# Mutating a minibinder against a nicotinamide-nucleotide amidohydrolase family protein

The binder covers a patch of helices and neighboring loops, where exposed backbone groups lie among polar and hydrophobic side chains. The target is a nicotinamide-nucleotide amidohydrolase family protein from Methanomassiliicoccales, and the binder is a 63-residue helical miniprotein. All structures and outcomes here are computed predictions, untested by experiment.

Target sequence: MAASDLQELMLEKGLTLSLAESCTGGMISSSITDRPGSSAYFIGSAITYSNQSKISILGVRPETISEFGAVSRETSVEMALGASRIFDTDISASVTGIAGPDGGSVSKPIGTVWMTVTDGSRCISSVFHFDGNRDDIRTNSANALIDMIIDFVKGVL

Starting binder: RSEEDERRGQDLWLEFQDEFDDPDPDEEGYDDWEEYLDENADEEVKEAGLEYYEELLEERRRR

Predicted starting complex, target first:
């Protein structure tokens, strides 16, 4: 399983992890903490569901959200860097997206999810478009972020 | 118009973005935004919010 592979890798490397979640509502953090021993590397997460919480908790700039939207590369970068600062972890990652069933637009259809992984200096961002219902989109986001973190730590990204 | 009125107009846009699932500023969205301002702002804040939306539209056209 992806979370099991993540745990092995993080413990092997002696690295710590934090997350900034939005559309996933804590599912990614839950997947990680389901595994015994996760406290050795997983420090915590912020579930910043509203725009105001992204600003007040993670320090995302209001201008970034206003100009690019909450579901954007720019917002995902600031979310990840915010988690990095707050939790003081070696690796931090963010997810923000439109899970549906309502919402979406031509430029940001339902299933659009931005993710960023950072070590505090270098940031790698990716956009995903997932199919399916709300549960599918949220579940696929959780799996994709875990895989992205693994790839980042391995040096593939 | 005061800095507080302008800040409140911008804050209302953030709230609108949350309520309507991250809408992009576009010409078709103007009426919905104006209606939201009518429901949530006094006249000074509404004026600031409408001007702010025009700035967002202008910025988006340049991308």
């Amino acid at each position: 399983m992806a979370a099991s592979d993540l745990q092995e890798l993080m413990l092997e490397k002696g690295l710590t992890l934090s997350l900034a979640e939005s559309c996933t509502g804590g599912m990614i953090s839950s997947s990680i903490t389901d595994r015994p021993g996760s406290s050795a590397y997983f420090i915590g997460s912020a579930i910043t569901y509203s725009n105001q919480s992204k600003i007040s908790i993670l320090g995302v700039r209001p201008e970034t959200i206003s100009e690019f939207g909450a579901v954007s590369r720019e917002t995902s970068v600031e979310m990840a860097l915010g988690a990095s600062r707050i939790f003081d972890t070696d690796i931090s990652a963010s997810v923000t997206g439109i899970a549906g069933p309502d919402g979406g637009s031509v430029s940001k259809p339902i299933g659009t999810v931005w993710m960023t992984v950072t070590d505090g200096s270098r940031c790698i961002s990716s956009v995903f478009h997932f199919d399916g219902n709300r549960d599918d989109i949220r579940t696929n986001s959780a799996n994709a972020l875990i895989d992205m973190i693994i790839d980042f730590v391995k040096g593939v990204l | 118009r005061s800095e507080e009125d302008e800040r409140r107009g911008q804050d209302l846009w953030l709230e609108f973005q949350d309520e309507f699932d991250d809408p992009d500023p576009d010409e078709e969205g103007y009426d919905d935004w104006e209606e939201y301002l009518d429901e949530n702002a006094d006249e000074e804040v509404k004026e600031a919010g409408l001007e702010y939306y025009e700035e967002l539209l202008e910025e988006r056209r340049r991308r």

Each mutant is built on the current lead, the best design so far, and compared with it. Residues belong to the binder unless marked as the target's.

## Mutant 1: L14->T + R63->H

With L14->T + R63->H, the binder is predicted to bind far less avidly. In helix 1, L14 rests against target I65 and its backbone hydrogen-bonds to target N51, while terminal R63 reaches target E67 and F68. The mutant has no reliable placement, so its contacts are unknown, but either shorter side chain could fall out of reach. The starting design remains the lead.

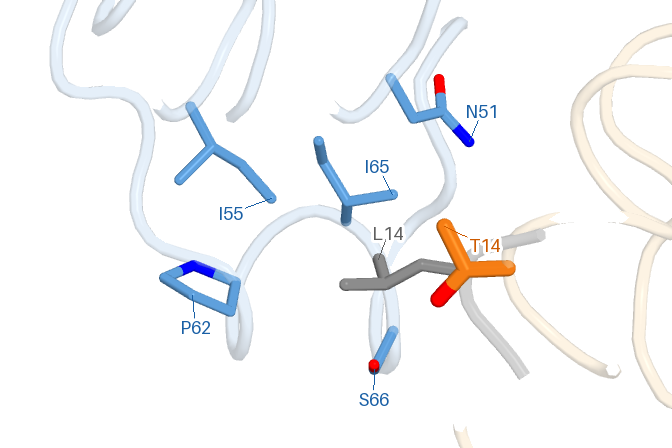
L14->T near target N51, I55 and I65, with the old side chain gray, the new one orange and target residues blue. In every panel, a dashed line is a polar contact in that particular model; the text follows the consensus of the predictions, so the two can differ.

## Mutant 2: D11->N + D24->V

As a result of D11->N + D24->V, predicted affinity is gained. Loop residue D24 hydrogen-bonds to target S107, whereas valine lies against target F68. Covering an aromatic ring may be worth more than a hydrogen bond that water can replace. Position 11 makes no lasting contact either way, though its share cannot be separated. Both mutations carry forward.

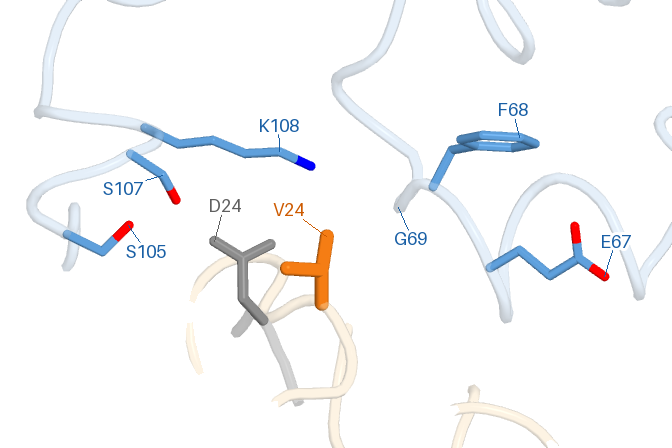
D24->V near target F68, S107 and K108.

## Mutant 3: D18->S + E59->D

The computed effect of D18->S + E59->D on binding is strongly detrimental. In helix 1, D18 sits against target S50 and N51, hydrogen-bonding to the latter's backbone. In helix 3, E59 lies near the like-charged target E67. No convincing complex emerges, perhaps because serine cannot reproduce the carboxylate's bond.

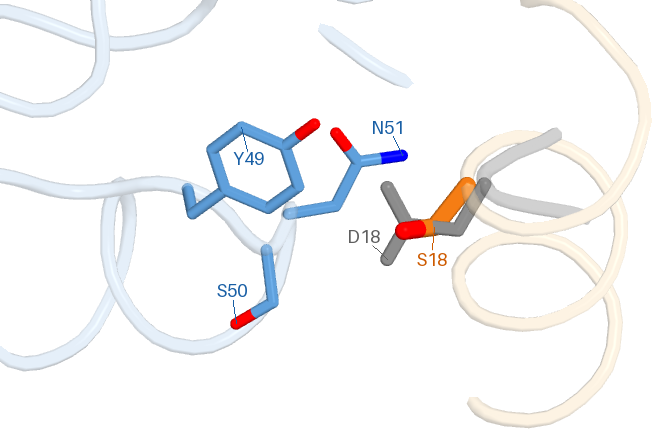
D18->S beside target Y49, S50 and N51.

## Mutant 4: L14->V + D21->N + D22->S

On this prediction, L14->V + D21->N + D22->S would make binding much weaker. Loop residue D22 nestles against target G69, A70 and V71, bonds to the backbone of the last two, and forms a salt bridge with target K108. D21 meets target G103, and L14 covers target I65. The mutant's position is uncertain; losing the D22 network is a plausible cause, but all three changes touch the interface.

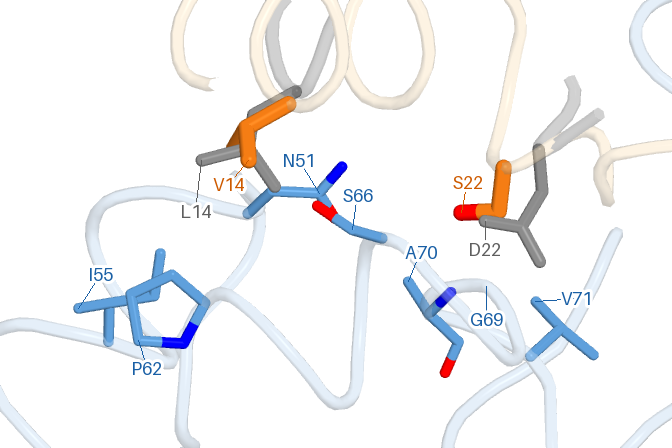
D22->S and L14->V with target N51, I55, G69, A70 and V71.

## Mutant 5: D22->N + Y52->I

Here D22->N + Y52->I sharply lowers modelled binding, leaving no dependable arrangement. Asparagine keeps the size of D22 but lacks the charge that pairs with target K108. In helix 3, isoleucine cannot supply the hydrogen bond from Y52 to target S66. Either loss could matter.

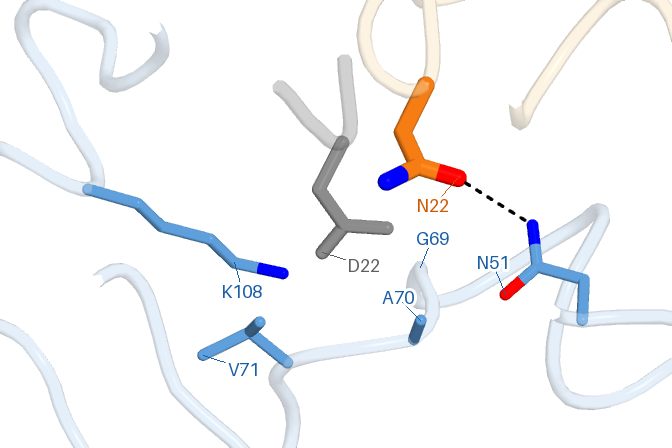
D22->N near target A70, V71 and K108.

## Mutant 6: Y52->E + R60->D

The grip of the Y52->E + R60->D variant is expected to loosen greatly. Y52 both leans on and bonds to target S66, while R60 only grazes target E67. The new contacts are unresolved, but removing the ring and adding two acids near a target glutamate could both be costly.

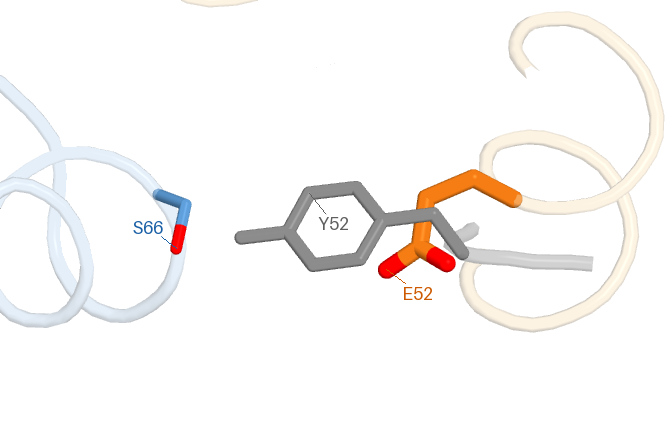
Y52->E beside target S66.

## Mutant 7: L14->R + D18->E + L56->F

With L14->R + D18->E + L56->F, the modelled binder may well bind far less avidly. The original residues meet target I65, N51 and S66, respectively. Every replacement is larger, and arginine brings charge to a hydrophobic contact, which may explain why no clear binding mode appears.

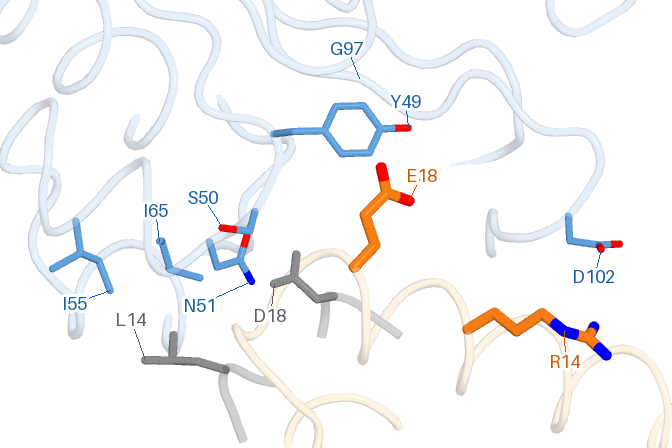
D18->E and L14->R near target S50, N51, I55 and I65.

## Mutant 8: Q17->Y + L56->M

As a result of Q17->Y + L56->M, much predicted affinity is lost. In helix 1, Q17 lies on target I65 and hydrogen-bonds to its backbone; in helix 3, L56 touches target S66. The mutant cannot be placed reliably. A rigid tyrosine may fit poorly where the amide sits, though methionine could contribute.

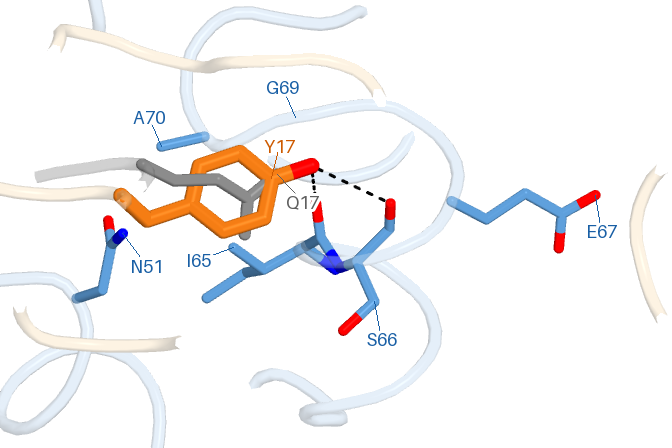
Q17->Y near target N51, I65 and S66.

## Mutant 9: Q17->L + P25->N

The predicted effect of Q17->L + P25->N on binding is severely detrimental. Leucine still touches target I65 but loses the hydrogen bond, and loop position 25 stops brushing target S66 and E67. The binder shifts: D21 gives up packing against target G103 and takes over the contact of D22 with target G69 and its bond to target A70. The amide, the proline's stiffness, or both may hold the loop in register.

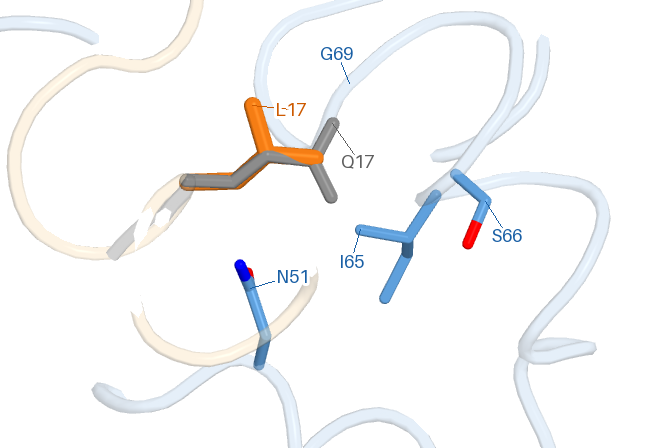
Q17->L near target I65, S66 and G69.

## Mutant 10: R7->K + Q10->M + F20->H

On this prediction, R7->K + Q10->M + F20->H would make binding stronger. Q10 has no stable partner, but methionine settles against target P62, extending the hydrophobic contact along helix 1. Positions 7 and 20 have no lasting contacts before or after, so M10 is the likeliest contributor, although it is not isolated. All three join the current lead.

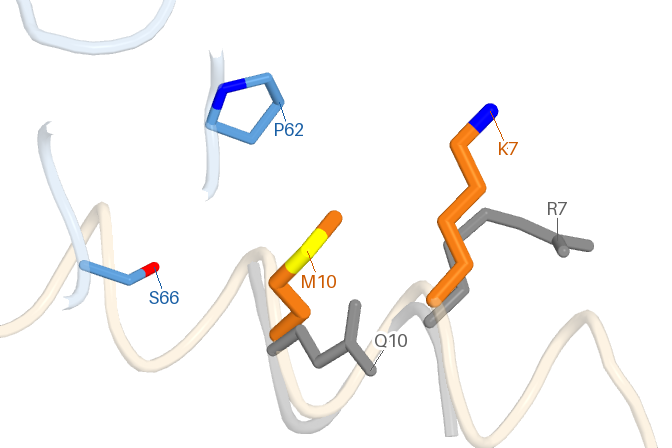
Q10->M and R7->K with target P62 and S66.

## Mutant 11: M10->A + E59->N + R63->K

Here M10->A + E59->N + R63->K lowers predicted binding. Alanine no longer reaches target P62. Lysine keeps the salt bridge that R63 now makes with target E67 but loses its packing against target E67 and F68. N59 removes a like charge near target E67, apparently without making up for those losses.

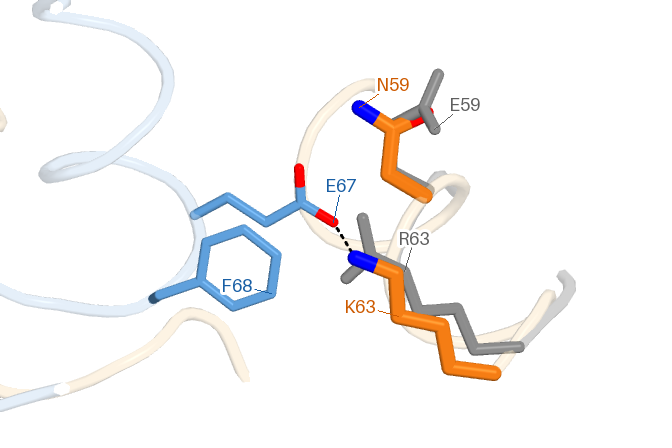
R63->K and E59->N beside target E67 and F68.

## Mutant 12: N11->R + D22->E + L56->M

The modelled grip of the N11->R + D22->E + L56->M variant loosens drastically, with no trustworthy docking position. In the current lead, N11 hydrogen-bonds to target Q52 and L56 touches target S66. Glutamate preserves the charge of D22, but its extra carbon may misalign the bonds to target A70 and V71. The other mutations could share the blame.

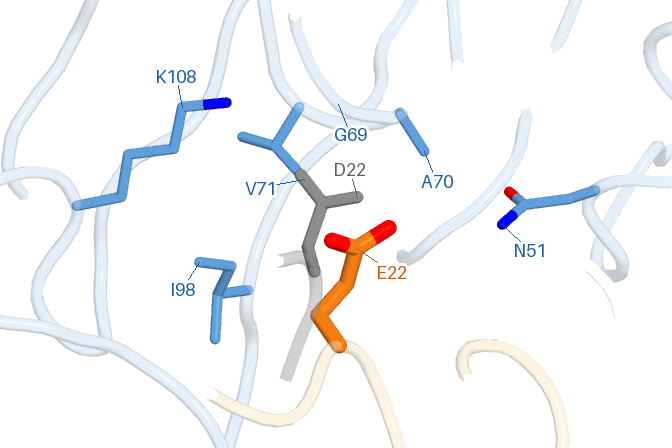
D22->E near target G69, A70, V71 and K108.

## Mutant 13: D26->S + Y53->F

With D26->S + Y53->F, the binder is expected to bind far less avidly. Neither D26 in the loop nor Y53 in helix 3 consistently touches the target, yet the mutant finds no secure placement. The contacts do not explain this.

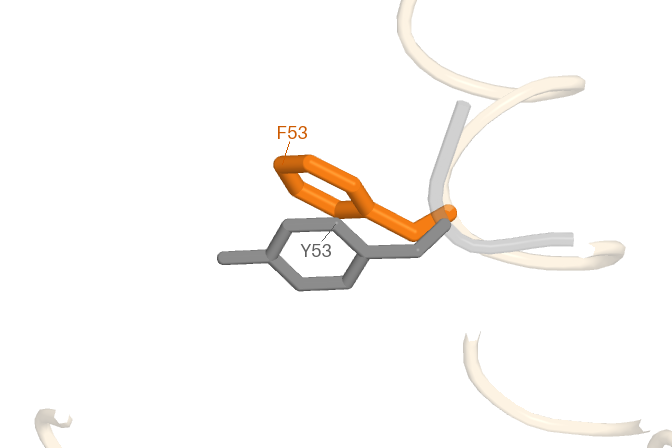
Y53->F overlaid on the current lead's pose, with no target residue close enough to draw.

## Mutant 14: E6->K + G29->V + Y53->F

As a result of E6->K + G29->V + Y53->F, computed affinity is gained, and all three are kept. These positions, one per helix, make no persistent target contact before or after, so the cause is unclear. F53 is tolerated here, which casts suspicion on D26->S in mutant 13 without proving it responsible.

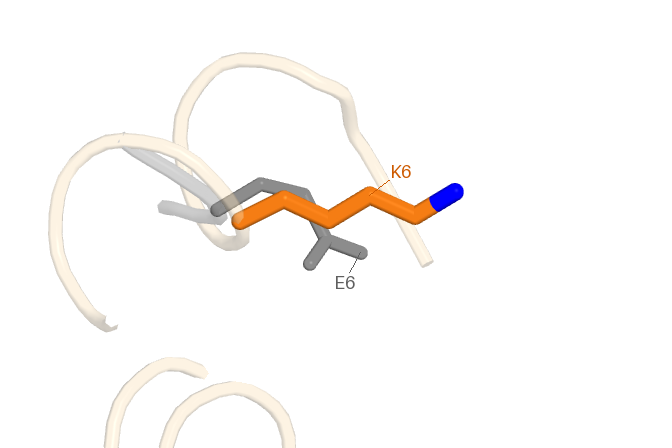
E6->K, with no target residue near enough to show.

## Mutant 15: Q17->H + V24->W + L56->K

The modelled effect of Q17->H + V24->W + L56->K on binding is highly detrimental. Q17 now bonds to the backbone of target I65 and S66, while V24 meets target F68 and L56 meets target S66. The new geometry is uncertain: histidine may miss those bonds, tryptophan may crowd the loop, and lysine may pack poorly.

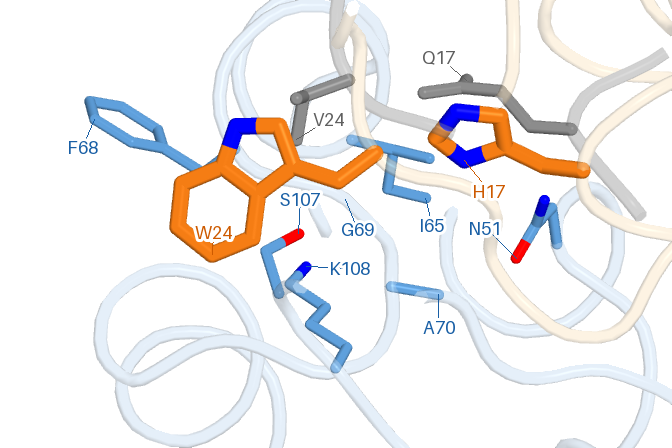
Q17->H and V24->W near target I65, F68 and G69.

## Mutant 16: M10->Q + Q17->S + D18->Q

On this prediction, M10->Q + Q17->S + D18->Q would make binding much weaker. Q10 loses target P62, and S17 merely grazes target N51 instead of bonding to target I65 and S66. Q18 retains the bond to target N51 but no longer packs against it. Elsewhere, W13 loses its bond to target S66, D22 its packing on target V71, and V24 its contact with target F68. New contacts from D21 and D22 to target I98, G104 and K108 apparently cannot compensate.

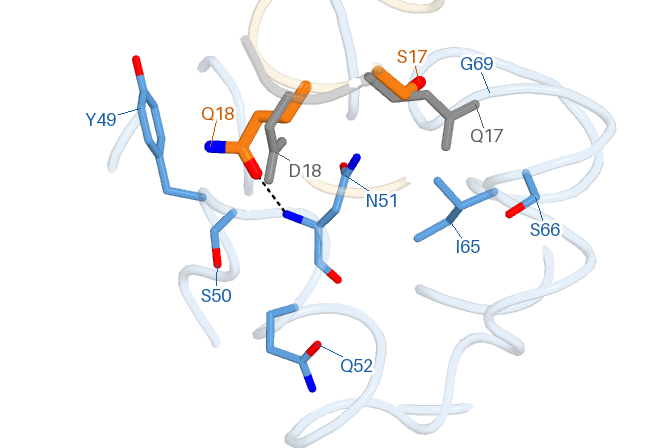
D18->Q and Q17->S near target S50, N51, I65 and S66.

## What this target wants from a binder

Mutant 14 is the overall best, predicted to bind far better than the start. It carries E6->K + R7->K + Q10->M + D11->N + F20->H + D24->V + G29->V + Y53->F.

Final binder: RSEEDKKRGMNLWLEFQDEHDDPVPDEEVYDDWEEYLDENADEEVKEAGLEYFEELLEERRRR

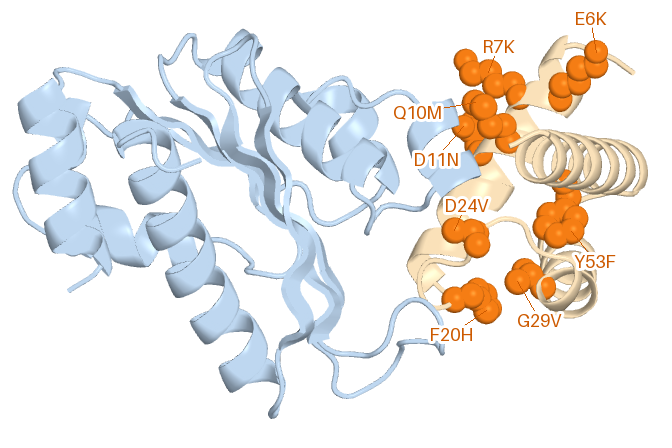
The final complex, with the target pale blue, the binder pale orange and side chains that differ from the start as orange spheres.

The predictions favor polar side chains sized to meet the target's exposed backbone: Q17 for target I65 and S66, D18 for target N51, and D22 for target A70 and V71, with its charge paired to target K108. W13 and Y52 add aromatic packing and hydrogen bonds at target S66.

Around that center, they favor moderately sized hydrophobic residues: M10 on target P62, L14 on target I55 and I65, V24 on target F68, and L56 on target S66. P25 rests against target E67, and R63 combines a salt bridge there with packing on target F68.

Because the mutations come in groups, individual preferences remain inferences. Still, the predictions argue against resizing or neutralizing D18 and D22, replacing L14, Q17, Y52 or L56, and trimming the packing at positions 10 and 63.